Scientist: The surface this binder covers is a helical face near the target's C-terminus, together with its tail and a neighbouring strand. The target is small ribosomal subunit protein uS7cz/uS7cy: MSRRGTVEEKTAKSDPIYRNRLVNMLVNRILKHGKKSLAYQILYRAVKKIQQKTETNPLSVLRQAIRGVTPDIAVKARRVGGSTHQVPIEIGSTQGKALAIRWLLGAARKRPGRNMAFKLSSELVDAAKGSGDAVRKKEETHRMAEANRAFAHFR

The starting design is an 88-residue minibinder: MSYEERVRRELYERLRRILKPNKKYSVEEIREAVEKVAEDFESGLEVLEVKSRDGVYGVRLREKKSGKTFIYLIELTFTGLEIQRVAQ

Predicted starting complex, target first:
Amino acid sequence: MSRRGTVEEKTAKSDPIYRNRLVNMLVNRILKHGKKSLAYQILYRAVKKIQQKTETNPLSVLRQAIRGVTPDIAVKARRVGGSTHQVPIEIGSTQGKALAIRWLLGAARKRPGRNMAFKLSSELVDAAKGSGDAVRKKEETHRMAEANRAFAHFR
Amino acid sequence: MSYEERVRRELYERLRRILKPNKKYSVEEIREAVEKVAEDFESGLEVLEVKSRDGVYGVRLREKKSGKTFIYLIELTFTGLEIQRVAQ
């Protein structure tokens, strides 16, 4: 019978998988078809680069980056008859984090260079500071959603 | 393609050529630019109102032939021009 108490053996430290929901959400969205182990490598290298750049807990940087990019409101395309129009919707916490992660990864991919781990670390560090393309995407989305609400009854 | 989507596309294609990314324009400048696009619509498209809020321009248009009105939001971001139609 295994004894897993607080004495946690070296085997627990050698486990490549963090018990972190945000890490899992990122890994699941980095994936190309059939490339889950590569996605983990990219993420772990990015985490290491965040540590090196900030000299702080990289999971704290990750949380701050995601929070800063998480939208509260967005627009959703809606079809009525043959027309498509945009409707502002409030975004729940889970959906908002999923959008934030999508935007962070998209912004990272657009950065110059071939090294995805470096690009991802750079975007995460910038987002945690309130800058970068993912933060701008969140801000643009909020402006458009608020304008959509404000202008819906143009008088 | 619906009329209102054709209007959105024409606004996008024409305005992205004359409006610069990430630049603020006056309401009058936006109205003038949209009016030039509207002139080319054979059904009679007129600009009823243009307002600005927090970096987004709201434009209300009317198709004279049908009397229908449409609202478009215009934003100039660092990546370019975005135009969306508002549900009414």

How do they meet?

Colleague: All the structures and outcomes here are computed, not measured, and may be mistaken. The binder lays its sheet across the target helix, with Val56 and Leu73 against target Met144 and Ala147. Its last strand runs beside target Thr84 to Gln86.

Scientist: What does R60P/L73Y/Q84H do?

Colleague: It brings a large predicted loss. In the parent, binder Arg60 rests on target Phe154, and Leu73 and Gln84 share target Met144. The mutant has no reliable placement, so its contacts are unknown. Proline may disrupt the second strand, or tyrosine may crowd the target helix.

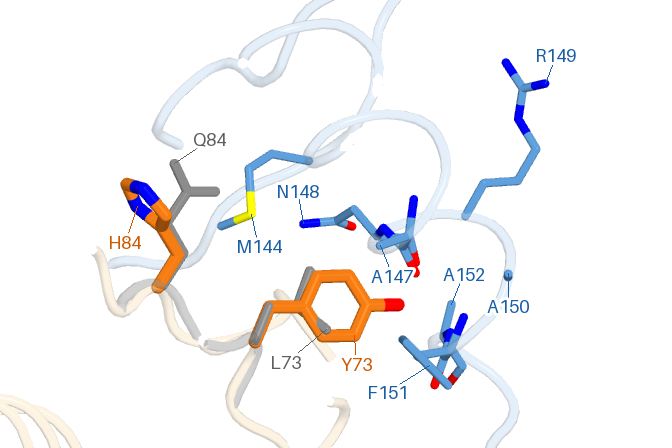
L73Y/Q84H overlaid on the parent's pose, with old side chains gray, new ones orange, and target residues including Met144, Asn148 and Phe151 blue. Each close-up shows one of several predicted models, with close polar atoms joined by dashes; the description keeps to bonds found in a majority of the models.

Scientist: And D54A/V59E/E75D?

Colleague: That mutant underperforms in silico. Binder Asp75 keeps the salt bridge to target Arg143 and the contact with Met144, while positions 54 and 59 remain marginal. Binder Val86 comes off target Asn148, but the contacts at the swapped positions offer no clear explanation.

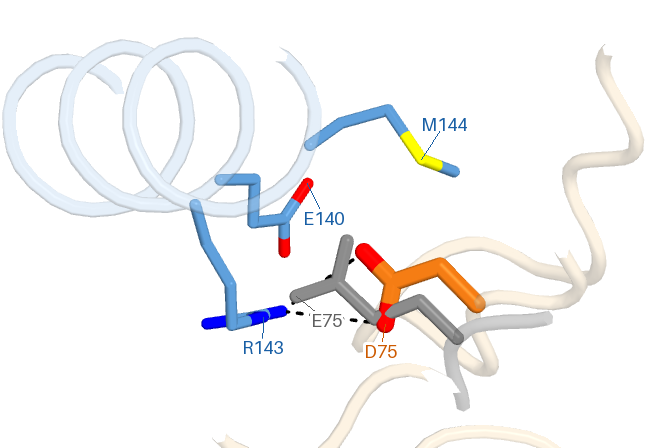
E75D beside target Glu140, Arg143 and Met144.

Scientist: How does E4L/V56L/V59A/V86S compare?

Colleague: It underperforms badly in silico and cannot be placed with confidence. The parent's Glu4 hydrogen-bonds to target Ser83, its Val86 meets Asn148, and its Val56 nestles against Arg143, Met144 and Ala147. Leucine may be too long for that last spot, though the other swaps could contribute.

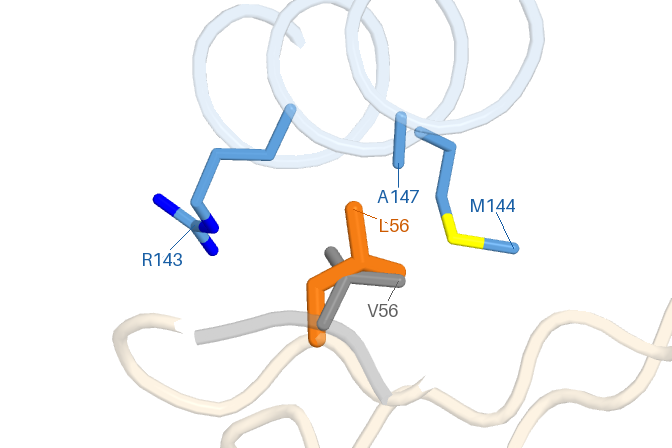
V56L overlaid on the parent's pose, near target Arg143, Met144 and Ala147.

Scientist: What about E49V/E75Q/Q84N?

Colleague: A large predicted gain makes this the new parent. On the binder's third strand, Gln75 trades the salt bridge with target Arg143 for packing against Glu140 and a hydrogen bond to its backbone. Removing a negative charge beside that glutamate plausibly helps. Binder Val49 and Asn84 keep their predecessors' partners, but no swap is isolated.

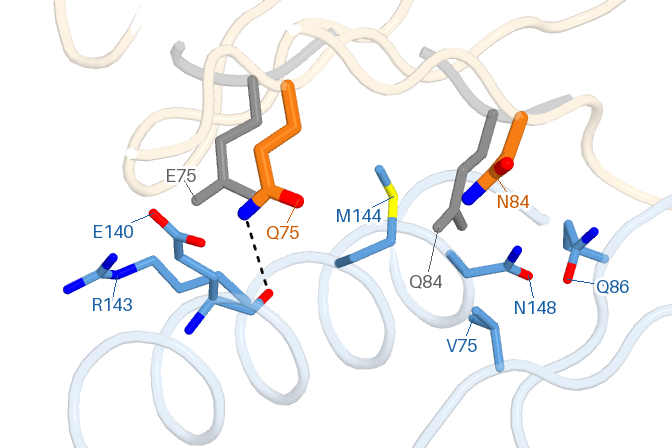
Q84N/E75Q with target Gln86, Glu140, Arg143 and Met144.

Scientist: From that parent, what happens with S2L/K51E/R53Y/L73K?

Colleague: The predicted loss is large, and no dependable pose emerges. Binder Lys51, Arg53 and Leu73 all lie around target Phe151 in the parent. Lysine at 73 would put a charge into a largely nonpolar patch, which probably costs something, while the swaps at 51 and 53 alter the ring's other neighbours.

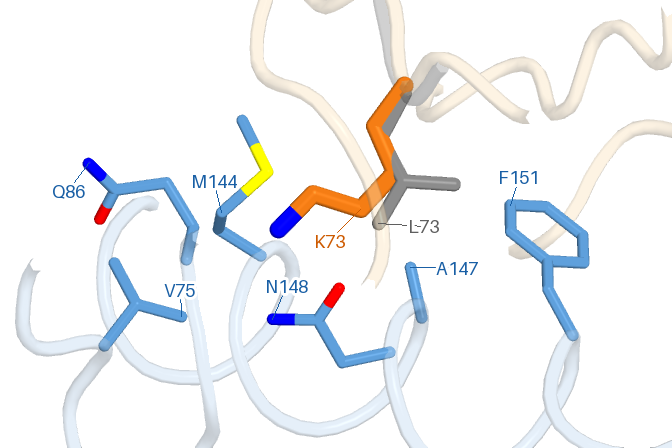
L73K among target Met144, Ala147, Asn148 and Phe151.

Scientist: And V49I/K51G/R60E?

Colleague: It heavily underperforms in silico. Binder Ile49 still meets target Phe154, but Gly51 only grazes Phe151 and Phe154, and Glu60 leaves Phe154. The long stems of lysine and arginine can cover aromatic rings, and losing that cover may outweigh the new contacts with target Ser83 and Arg136.

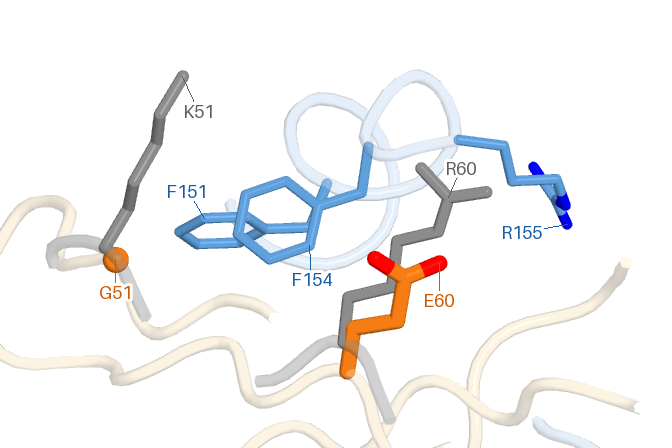
R60E/K51G near target Phe151, Phe154 and Arg155.

Scientist: What comes of V56M/E82I/R85I?

Colleague: A large predicted loss, with the binding mode unresolved. The parent's Arg85 hydrogen-bonds to target Ser83 and the backbone of Thr84, which an isoleucine side chain cannot do. Methionine also lengthens binder position 56 against the helix. Either might matter, whereas binder Glu82 has little contact to lose.

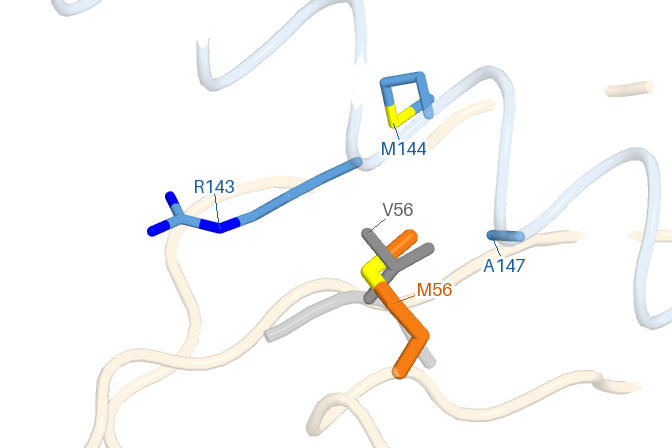
V56M facing target Arg143, Met144 and Ala147.

Scientist: How does N22D/D54Y/V56W/N84Q fare?

Colleague: It underperforms by a wide margin in silico, leaving no trustworthy pose. Binder Asp54 and Val56 both lean on target Arg143 in the parent. Bulky aromatics might overcrowd that spot, and tyrosine removes a negative charge near the arginine.

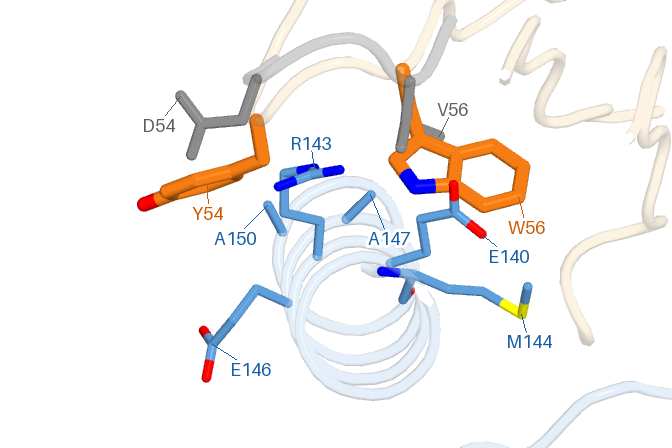
V56W/D54Y near target Arg143, Met144, Glu146 and Ala147.

Scientist: What about V49E/K51R/N84Q/R85L?

Colleague: This mutant outperforms the parent in silico and replaces it. Binder positions 49 and 84 revert to their starting residues, and Arg51 still covers target Phe151 and Phe154. Binder Leu85 gives up the hydrogen bonds to Ser83 and Thr84 but retains packing on His85 and backbone pairing with Gln86. Binder Val86 adds a backbone hydrogen bond to His85, and Glu4 settles against Ser83, so the strand may sit more snugly.

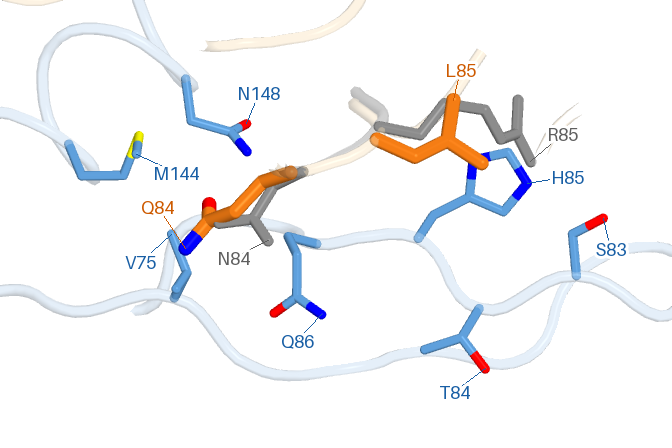
R85L/N84Q beside target Ser83, Thr84, His85 and Gln86.

Scientist: And R60E/L73A/L85M/Q88R?

Colleague: Essentially no predicted change, so the parent stays. Binder Ala73 loses target Ala147 and Asn148, and Glu60 loses Arg155 while keeping Phe154. Binder Met85 spreads over target Ser83, Thr84 and His85, perhaps compensating. Since R60E is tolerated here, K51G looks the likelier cause of the earlier loss involving both.

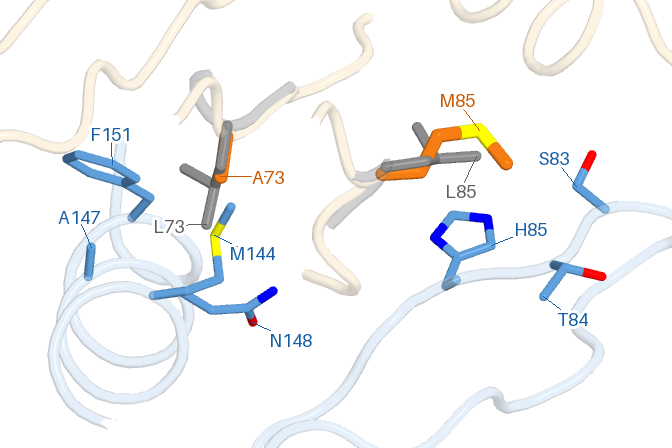
L85M/L73A with target Ser83, His85, Met144 and Phe151.

Scientist: What does I71V/Q75M/T79E do?

Colleague: It yields a predicted gain and becomes the parent. Where binder Thr79 has no stable partner, Glu79 reaches from its loop to form salt bridges with target Lys110 and Lys137. Binder Met75 drops the hydrogen bond but lies along Glu140, Arg143 and Met144, whose carbon-rich stems suit a flexible nonpolar chain. Binder Val71 stays on Phe154. The charge pairing and the packing could both contribute.

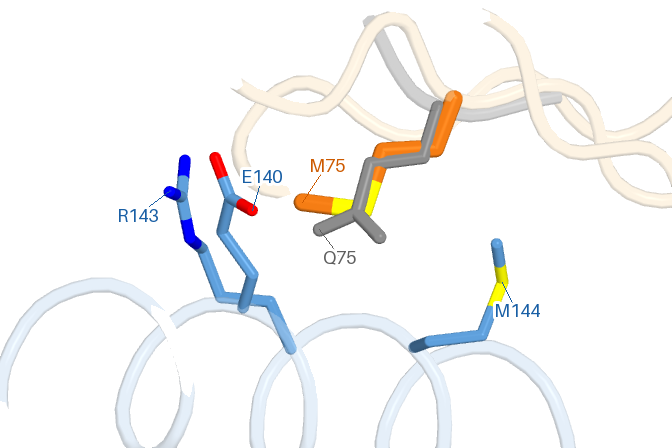
Q75M against target Glu140, Arg143 and Met144.

Scientist: How about R51K/V56F/F78S?

Colleague: The result is a large predicted loss. The parent's Phe78 spans target Asp133, Arg136, Lys137 and Glu140, whereas serine only hydrogen-bonds to Glu140. Binder Phe56 keeps valine's partners, but Leu73 parts from target Met144, suggesting that the ring displaces its neighbours. New hydrogen bonds to target Asn148 and Ala152 apparently cannot compensate.

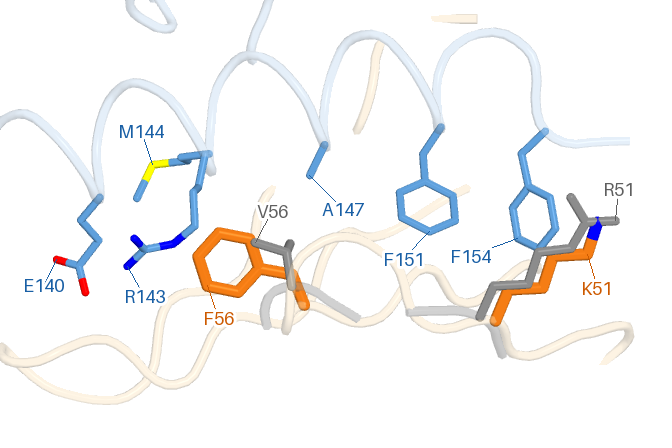
V56F/R51K with target Arg143, Met144, Phe151 and Phe154.

Scientist: And R51P/D54I/V56R/M75I?

Colleague: It sharply underperforms in silico, and its placement is too uncertain to read contacts. Binder Asp54, Val56 and Met75 all touch target Arg143 in the parent. Removing the acid and adding an arginine there could cause repulsion, while proline may distort the binder's first strand.

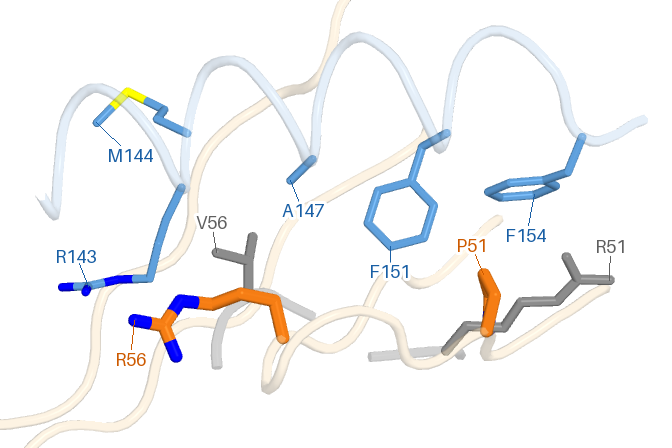
V56R/R51P near target Arg143, Ala147, Phe151 and Phe154.

Scientist: What happens with R53V/F78S/Q84S?

Colleague: There is a large predicted loss. Each side chain shrinks and sheds contact: binder Val53 loses target Glu146, Ser84 loses Met144, and Ser78 loses Asp133 and Lys137. The bridge from binder Glu79 to Lys137 also disappears. Both mutants containing F78S fare poorly, which implicates the ring without isolating it.

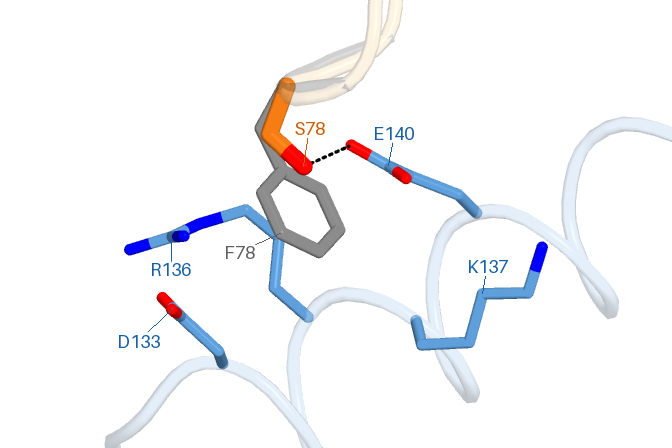
F78S beside target Asp133, Arg136, Lys137 and Glu140.

Scientist: How does E4Y/L73V/F78I compare?

Colleague: It underperforms in silico. Binder Tyr4 loses the hydrogen bond to target Ser83, and Val73 no longer reaches Ala147 or Asn148. Binder Ile78 keeps the ring's partners except Lys137, which may be why this loss is milder than those with serine there.

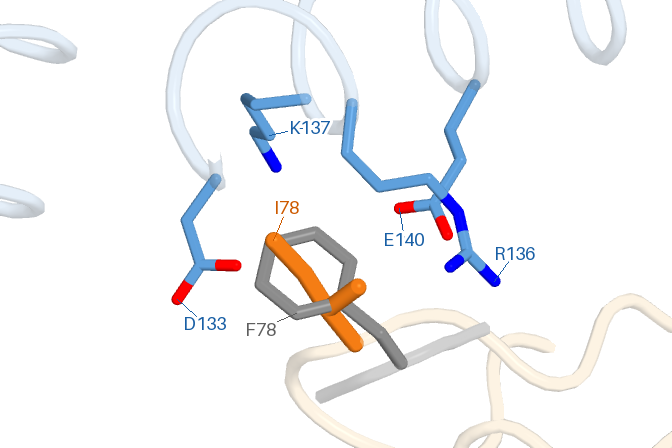
F78I with target Asp133, Arg136, Lys137 and Glu140.

Scientist: And V56F/Q84S/L85P/A87I?

Colleague: That gives a large predicted loss. Binder Pro85 lacks an amide hydrogen, and the backbone pairing with target Gln86 disappears. Binder Ser84 leaves target Met144, as does Leu73, again in the presence of Phe56. Binder Ile87 gains target Val87, seemingly too little to offset these changes.

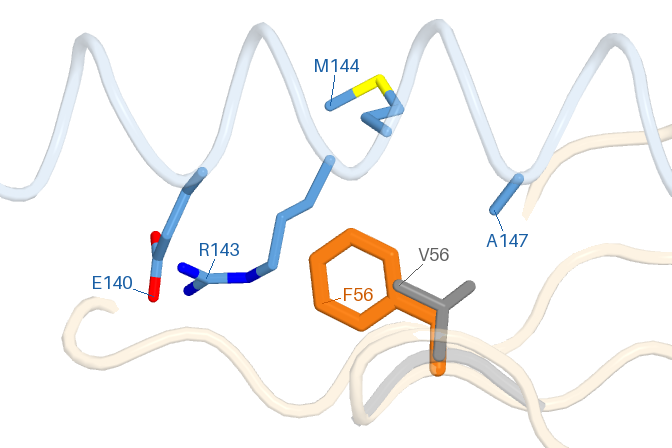
V56F against target Glu140, Arg143, Met144 and Ala147.

Scientist: Which design comes out best overall?

Colleague: The one carrying K51R/I71V/E75M/T79E/R85L, a large predicted gain over the start with a confidently modelled interface: MSYEERVRRELYERLRRILKPNKKYSVEEIREAVEKVAEDFESGLEVLEVRSRDGVYGVRLREKKSGKTFVYLIMLTFEGLEIQLVAQ

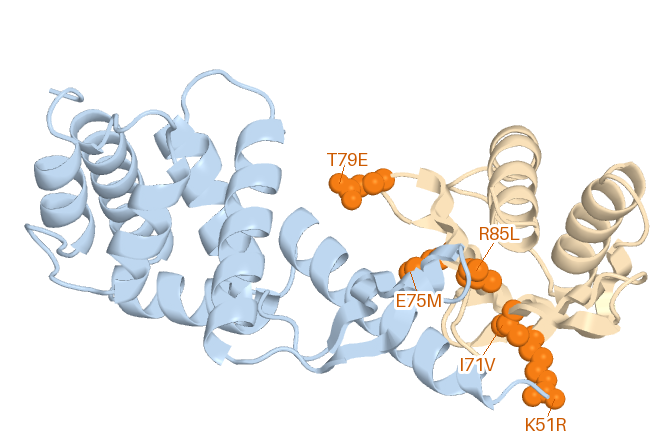
The final complex, with the target pale blue, the binder pale orange and side chains that differ from the start as orange spheres.

Scientist: So what does this target want from a binder?

Colleague: The predictions favor a nonpolar centre over target Met144 and Ala147, with a compact valine at binder position 56, leucine at 73 and an uncharged methionine or glutamine at 75. Alanine at 73 is tolerated in one combination. Toward one end of the helix, they favor phenylalanine at binder position 78 and glutamate at 79, facing the target's lysines. Toward the other, they favor a long arginine or lysine at 51 over target Phe151 and Phe154. The binder's last strand does best with an amide side chain at 84 that reaches Met144, and a residue such as leucine at 85 whose backbone pairs with target Gln86.

They disfavor anything larger than valine at 56, tyrosine or lysine at 73, glycine at 51, serine at 78 or 84, and proline in the strands. Because the swaps always come in groups, each preference remains an inference.